# Interface mutations in a minibinder against UPF0102 protein BAA01_08115

The target is UPF0102 protein BAA01_08115 from Bacillaceae.

Target sequence: MKSVTRKTSGRQQTGKDGEELARRYLLEQGYAIRDVNWRGRRGELDVVAERDGMLIIVEVRTRRTHGFGTAREAVDRRKLLQVRRVAEEYVARQRLFSMPLRLDVIAIEWQGKKPFLQHLQGVDFA

Starting binder sequence: MKKYKKEANGYTFYLYEDENLITFLVDKPEGGKKPKNFLEAYENGELPEELKEFFDKRIKKFLR

All structures and all changes in binding described here are computational predictions, and none has been checked by experiment.

## Strand 3 and its flanking loops

The Tyr16Ile/Leu25Ile/Lys28Ala mutant ranks better than the starting binder and becomes the parent sequence. In binder strand 3, Leu25 lies against target His119, whereas Ile25 meets target Gln121. Loop residue Ala28 grazes the same glutamine, and position 16 in strand 2 makes no lasting contact in either form. Binder Val26 gains backbone pairing with target His119 and packing against target Leu120. This longer pairing may outweigh losses such as the salt bridge from binder Glu43 to target Arg72, although no single mutation can be credited.

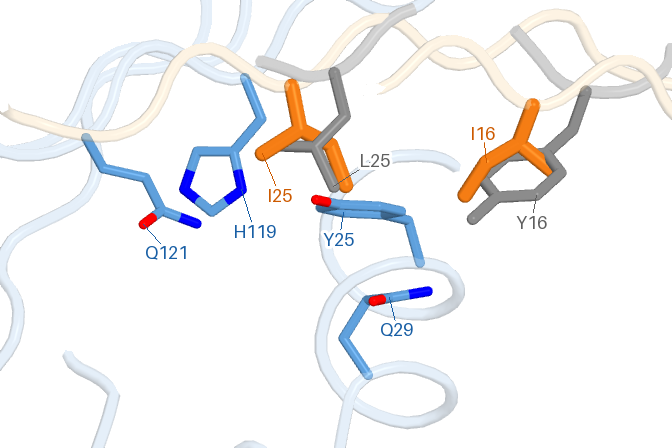
Leu25Ile and Tyr16Ile, with old side chains in gray, new ones in orange, and target Tyr25, Gln29, His119 and Gln121 in blue. These views use one predicted model apiece and draw its polar contacts as dashes; the text counts only contacts that most of the models share.

Glu19Arg/Phe24Tyr/Leu39Phe ranks far worse and yields no reliable binding mode. In the parent sequence, Glu19 hydrogen-bonds through its backbone to target Lys114, while Phe24 (strand 3) and Leu39 (helix 1) both rest on target Phe116. Extra bulk around that ring, or a positive charge near the lysine, could be responsible.

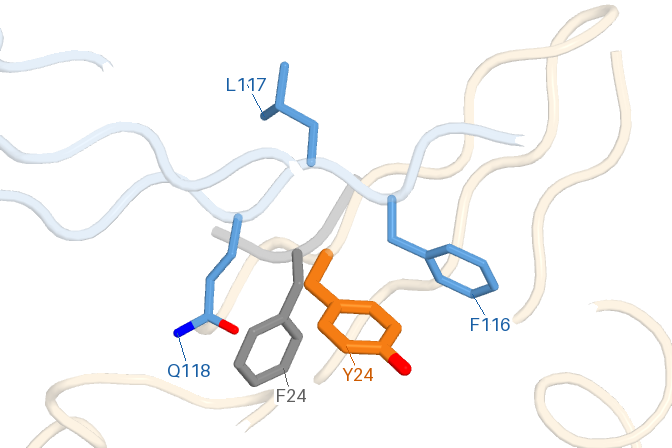
Phe24Tyr with target Phe116, Leu117 and Gln118.

Ala28Thr alone ranks far worse. The threonine adds a hydrogen bond to the backbone of target Gln121, but binder Asn37 and Phe38 lose theirs to target Gln118. The new loop contact appears to come at the expense of more useful ones at the start of helix 1.

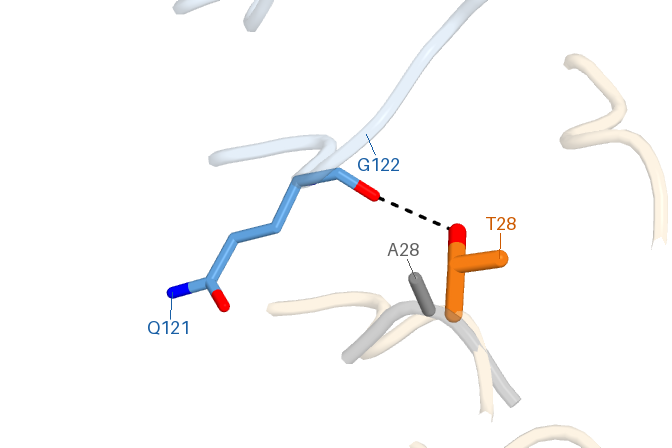
Ala28Thr beside target Gln121 and Gly122.

With Ile25Ala/Lys34Met, the binder ranks much worse and cannot be placed with confidence. Alanine removes most of the side chain that meets target Gln121, and methionine removes a positive loop charge beside target Asp124. Either loss may matter.

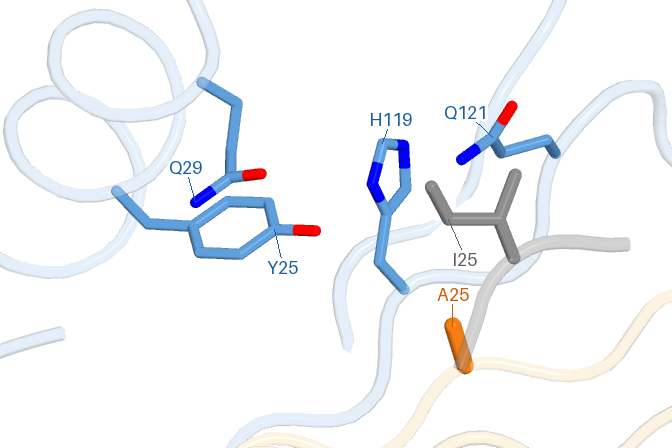
Ile25Ala with target Tyr25, Gln29, His119 and Gln121.

Thr23Lys/Val26Thr also ranks far worse, leaving the arrangement of the complex uncertain. Binder Thr23 normally lies against target Tyr25, and binder Val26 against target Leu120. Threonine keeps valine's branched shape but brings a hydroxyl to a hydrophobic contact, a plausible cost alongside the long, charged lysine.

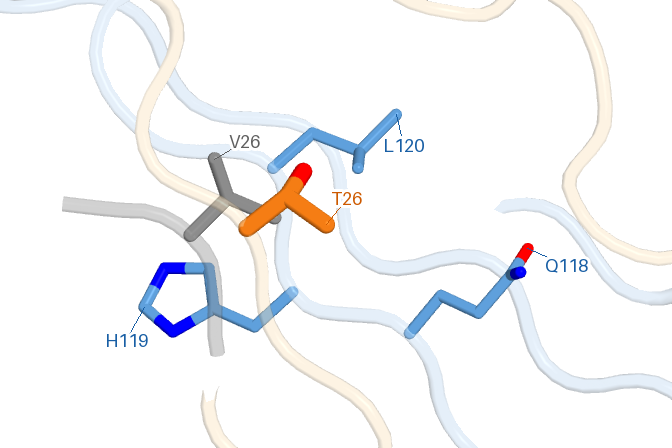
Val26Thr with target Gln118, His119 and Leu120.

## Strand 3 and helix 1

The Ile22Tyr/Asp27Glu/Glu40Ser mutant ranks far worse. Tyr22 retains the isoleucine's packing against target Lys114 and Phe116 and its backbone pairing, and Glu27 reaches target Gln121 more fully. In helix 1, however, Ser40 gives up the contact with target Ala74, and nearby binder Asn37 and Leu39 release target Gln118 and Glu109, respectively. Loosening of this region may explain the decline.

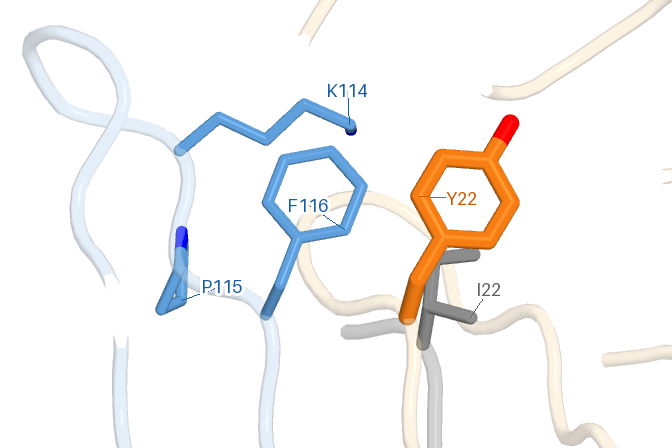
Ile22Tyr with target Lys114, Pro115 and Phe116.

Ile22Met/Glu40His/Glu43Gln ranks worse. Met22 keeps the strand pairing and the contact with target Phe116 but leaves target Lys114. His40 trades target Ala74 for Gly69, and Gln43 loses a faint contact with target Arg63. Removing acidic side chains near that arginine may contribute.

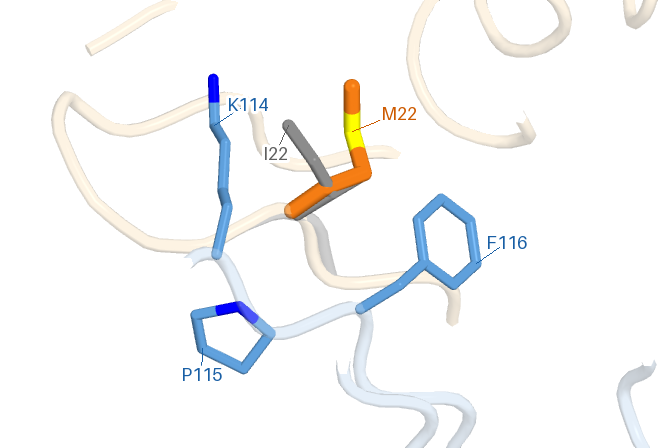
Ile22Met beside target Lys114, Pro115 and Phe116.

Combining Leu21Ala/Ile25Trp/Glu40Pro gives a mutant that ranks far worse, with no dependable model of the complex. Alanine shortens the side chain that covers target Leu21 and Pro115, tryptophan adds considerable bulk near target Gln121, and proline removes a charge and a backbone NH from helix 1. Their effects cannot be separated.

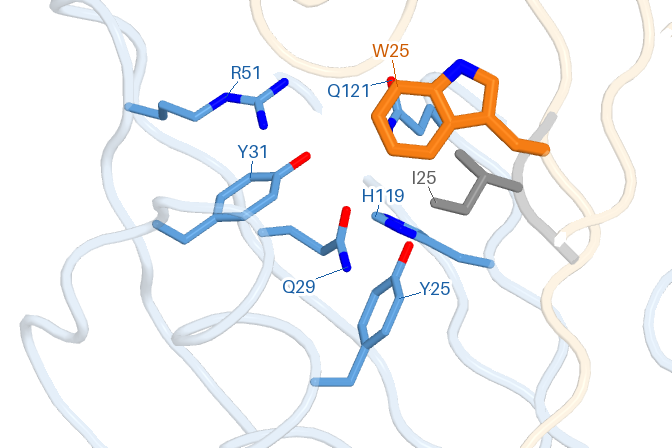
Ile25Trp with target Tyr25, Gln29, Tyr31, Arg51, His119 and Gln121.

Lys36Asp/Glu40Asp ranks better, and both mutations enter the parent sequence. The binder shifts on the target. Loop residue 36 exchanges glancing contacts with target Gln118 and Leu120 for packing against Val75, while residue 40 leaves target Ala74 and forms a salt bridge with target Arg63. Binder Lys34 also gains a hydrogen bond to the backbone of target Gly122, and binder Phe38 settles against target Leu120. Short acidic side chains appear to suit this surface, though neither is tested alone.

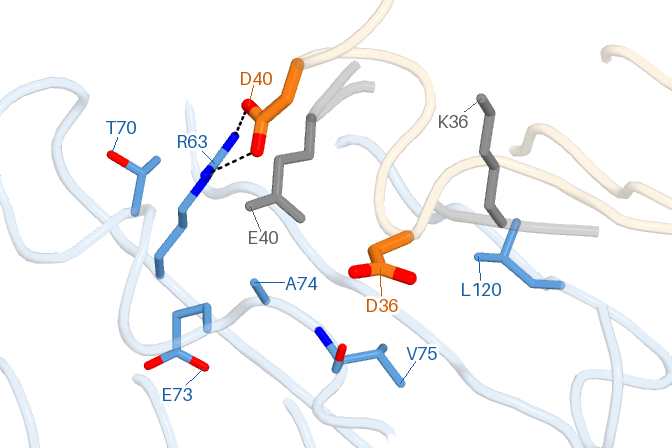
Glu40Asp and Lys36Asp with target Arg63, Thr70, Glu73, Ala74, Val75 and Leu120.

Against this parent sequence, Asp18Phe/Phe24Tyr/Phe38Lys ranks far worse and has no reliable placement. It removes an acid beside target Lys114, adds a hydroxyl near target Phe116 and replaces the ring on target Leu120 with a charged chain. Both mutants carrying Tyr24 fare badly, which casts suspicion on it without isolating it.

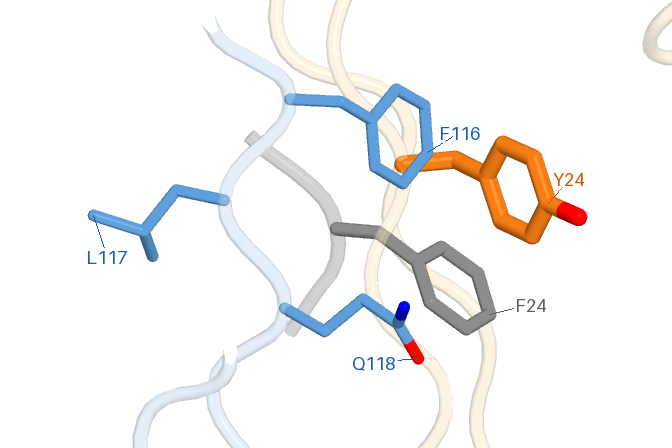
Phe24Tyr laid onto the parent's pose, with target Phe116, Leu117 and Gln118.

## Strands 2 and 3 and the entry to helix 1

Ile16Trp/Ala28Gly/Asn37Ser ranks worse. Trp16 makes fuller contact with target Gln29, but Gly28 loses its light touch on target Gln121, and binder Ile25 parts from target His119. The shorter Ser37 fails to reproduce the asparagine's hydrogen bond to target Gln118, which again suggests that this bond is useful.

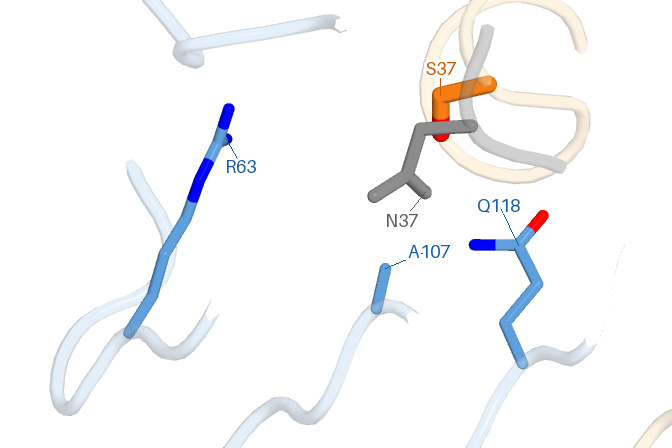
Asn37Ser with target Arg63, Ala107 and Gln118.

The single mutation Leu21Glu ranks far worse, and no well-defined complex is predicted. The binder's leucine sits in strand 3 against target Leu21 and Pro115. A carboxylate on this nonpolar patch would probably shed water without finding a compensating partner.

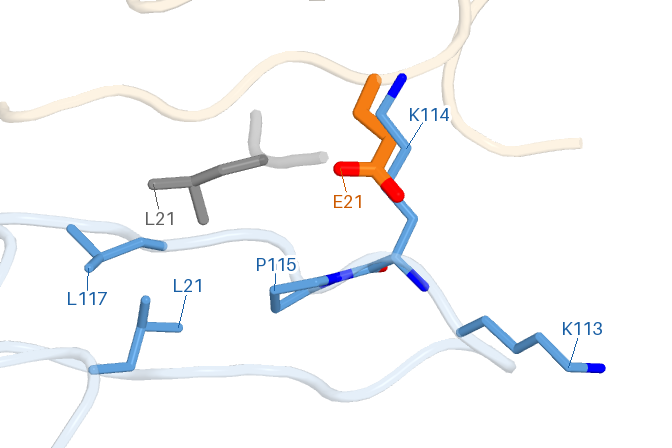
Binder Leu21Glu laid onto the parent's pose, with target Leu21, Lys113, Lys114, Pro115 and Leu117.

Phe38Tyr ranks better and is carried into the parent sequence. Like phenylalanine, the tyrosine in helix 1 rests against target Leu120 and hydrogen-bonds through its backbone to target Gln118. Binder Asp36 gains contact with target Ala74, but the added hydroxyl has no evident partner, so the contacts explain little of the improvement.

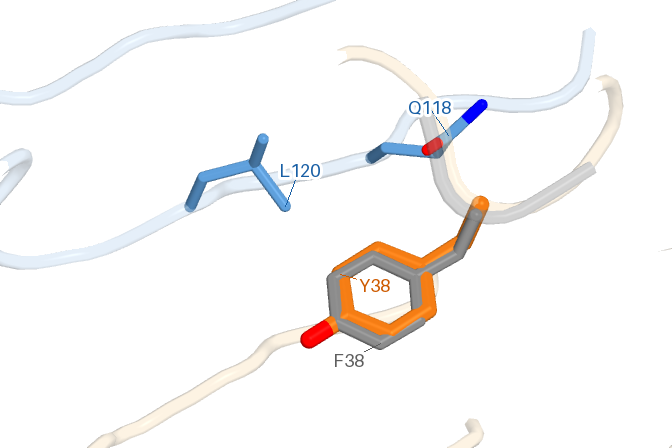
Phe38Tyr with target Gln118 and Leu120.

The Tyr14Thr/Thr23Ala mutant ranks far worse. Ala23 still meets target Tyr25 and adds target Leu117, but the binder moves, and its Asp18, Glu19 and Ile22 all lose contacts with target Lys114. Position 14 in strand 2 has no persistent target contact in either form, so any effect there may act through the binder's fold.

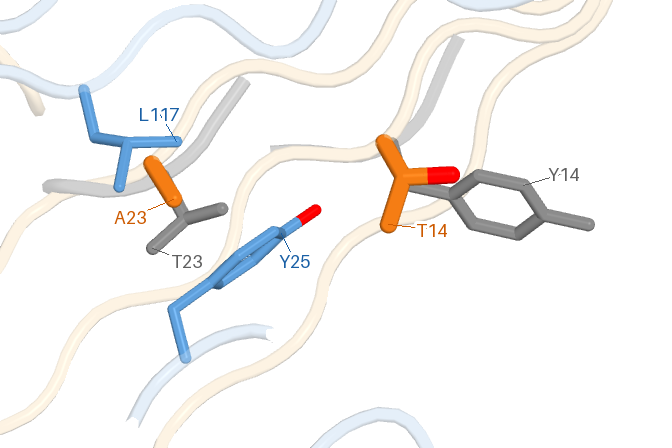
Thr23Ala and Tyr14Thr with target Tyr25 and Leu117.

## Helix 2, the loops and the paired strand

Gly32Ala/Arg58Tyr ranks much worse. Neither loop position 32 nor position 58 in helix 2 engages the target before or after mutation. Binder Asp36 loses contact with target Ala74, but this hardly accounts for so large a drop.

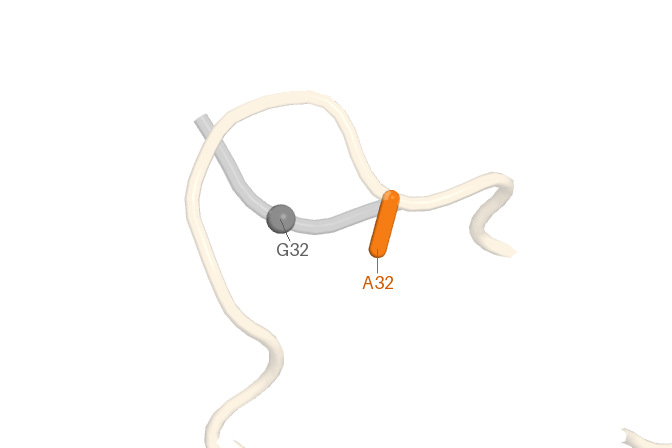
Gly32Ala, with no target residue close enough to be drawn.

Ile22Lys/Val26Glu/Leu63Phe ranks far worse and leaves the binding mode unresolved. Charges replace the strand's hydrophobic side chains on target Phe116 and Leu120, and Lys22 would also neighbor target Lys114. These seem likelier causes than the change at binder Leu63, which only brushes target Gln111, but none is isolated.

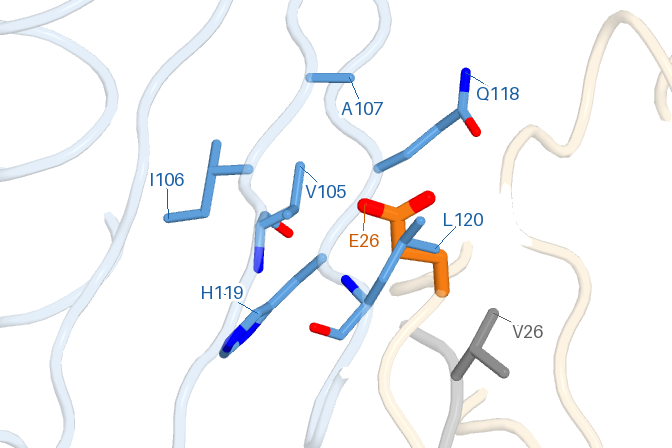
Val26Glu laid onto the parent's pose, with target Val105, Ile106, Ala107, Gln118, His119 and Leu120.

With Glu19Asp/Leu21Met/Ile59Asn, the binder ranks worse. Met21 preserves the leucine's contacts and extends to target Tyr25 and Leu117. However, Asp19 loses the backbone hydrogen bond to target Lys114, and the polar Asn59 in helix 2 no longer covers target Phe116. These losses may outweigh the methionine's wider reach.

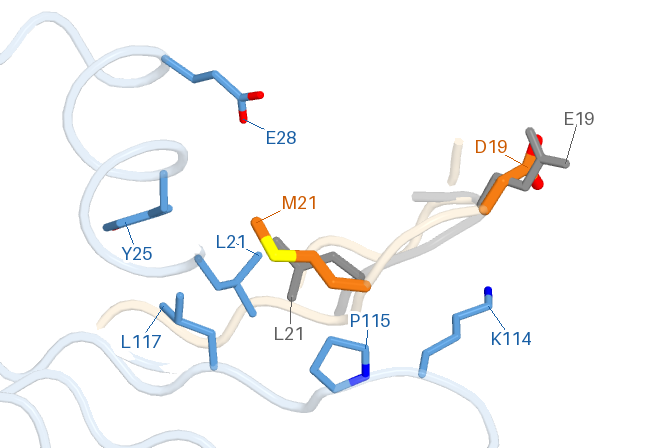
Binder Leu21Met and Glu19Asp with target Leu21, Tyr25, Glu28, Lys114, Pro115 and Leu117.

Ile22Val/Ile25Phe/Asp36Glu ranks far worse, without a trustworthy model of the complex. In the parent sequence, Ile22 meets target Lys114 and Phe116, Ile25 fits among target Tyr25, His119 and Gln121, and Asp36 hydrogen-bonds to the backbone of target Val75. Each mutation preserves hydrophobic or acidic character, suggesting that size or shape matters at one or more of these sites.

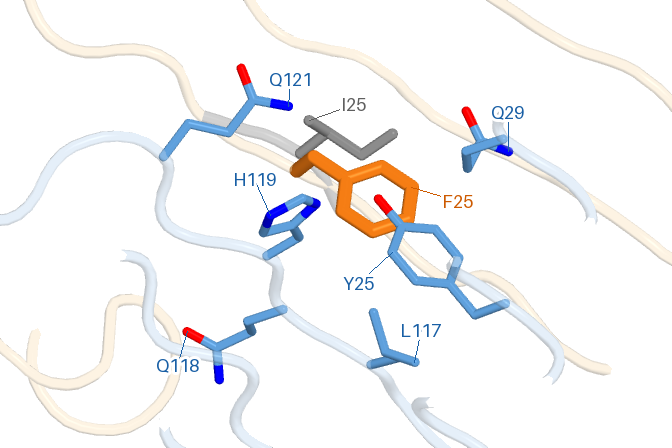
Ile25Phe laid onto the parent's pose, with target Tyr25, Gln29, His119 and Gln121 among the residues drawn.

## The interface as a whole

The best design carries Tyr16Ile/Leu25Ile/Lys28Ala/Lys36Asp/Phe38Tyr/Glu40Asp. It ranks far better than the starting binder, and its interface is predicted with confidence.

Final binder sequence: MKKYKKEANGYTFYLIEDENLITFIVDAPEGGKKPDNYLDAYENGELPEELKEFFDKRIKKFLR

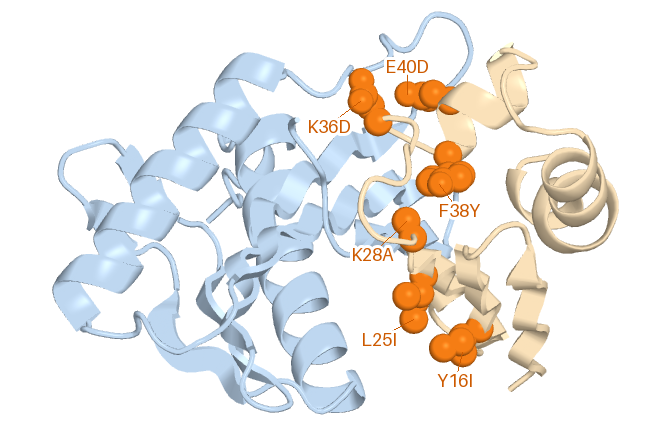
The final complex, with the target in pale blue, the binder in pale orange and side chains that differ from the start as orange spheres.

The predictions favor a binder strand whose residues 22, 24 and 26 pair with the backbone of target Pro115, Leu117, His119 and Gln121. Its preferred side chains are mostly hydrophobic and closely sized: leucine at 21 for target Leu21 and Pro115, isoleucine at 22 and phenylalanine at 24 for target Phe116, isoleucine at 25 for target Tyr25, His119 and Gln121, and valine at 26 for target Leu120. Binder Leu39 and Ile59 further cover target Phe116, while the backbone of binder residues 18 and 19 holds target Lys114.

Around the start of helix 1, the predictions favor short acids at binder positions 36 and 40, facing target Val75 and Arg63. They also favor asparagine at 37 to hydrogen-bond with target Gln118, and tyrosine at 38 against target Leu120.

They disfavor a negative charge at binder position 21 and threonine at 28. On the weaker evidence of combined mutations, they also disfavor polar or charged residues at 22 and 26, tyrosine at 24, and very small or aromatic residues at 25. Positions without target contacts, such as 32 and 58, cannot be assumed free to vary.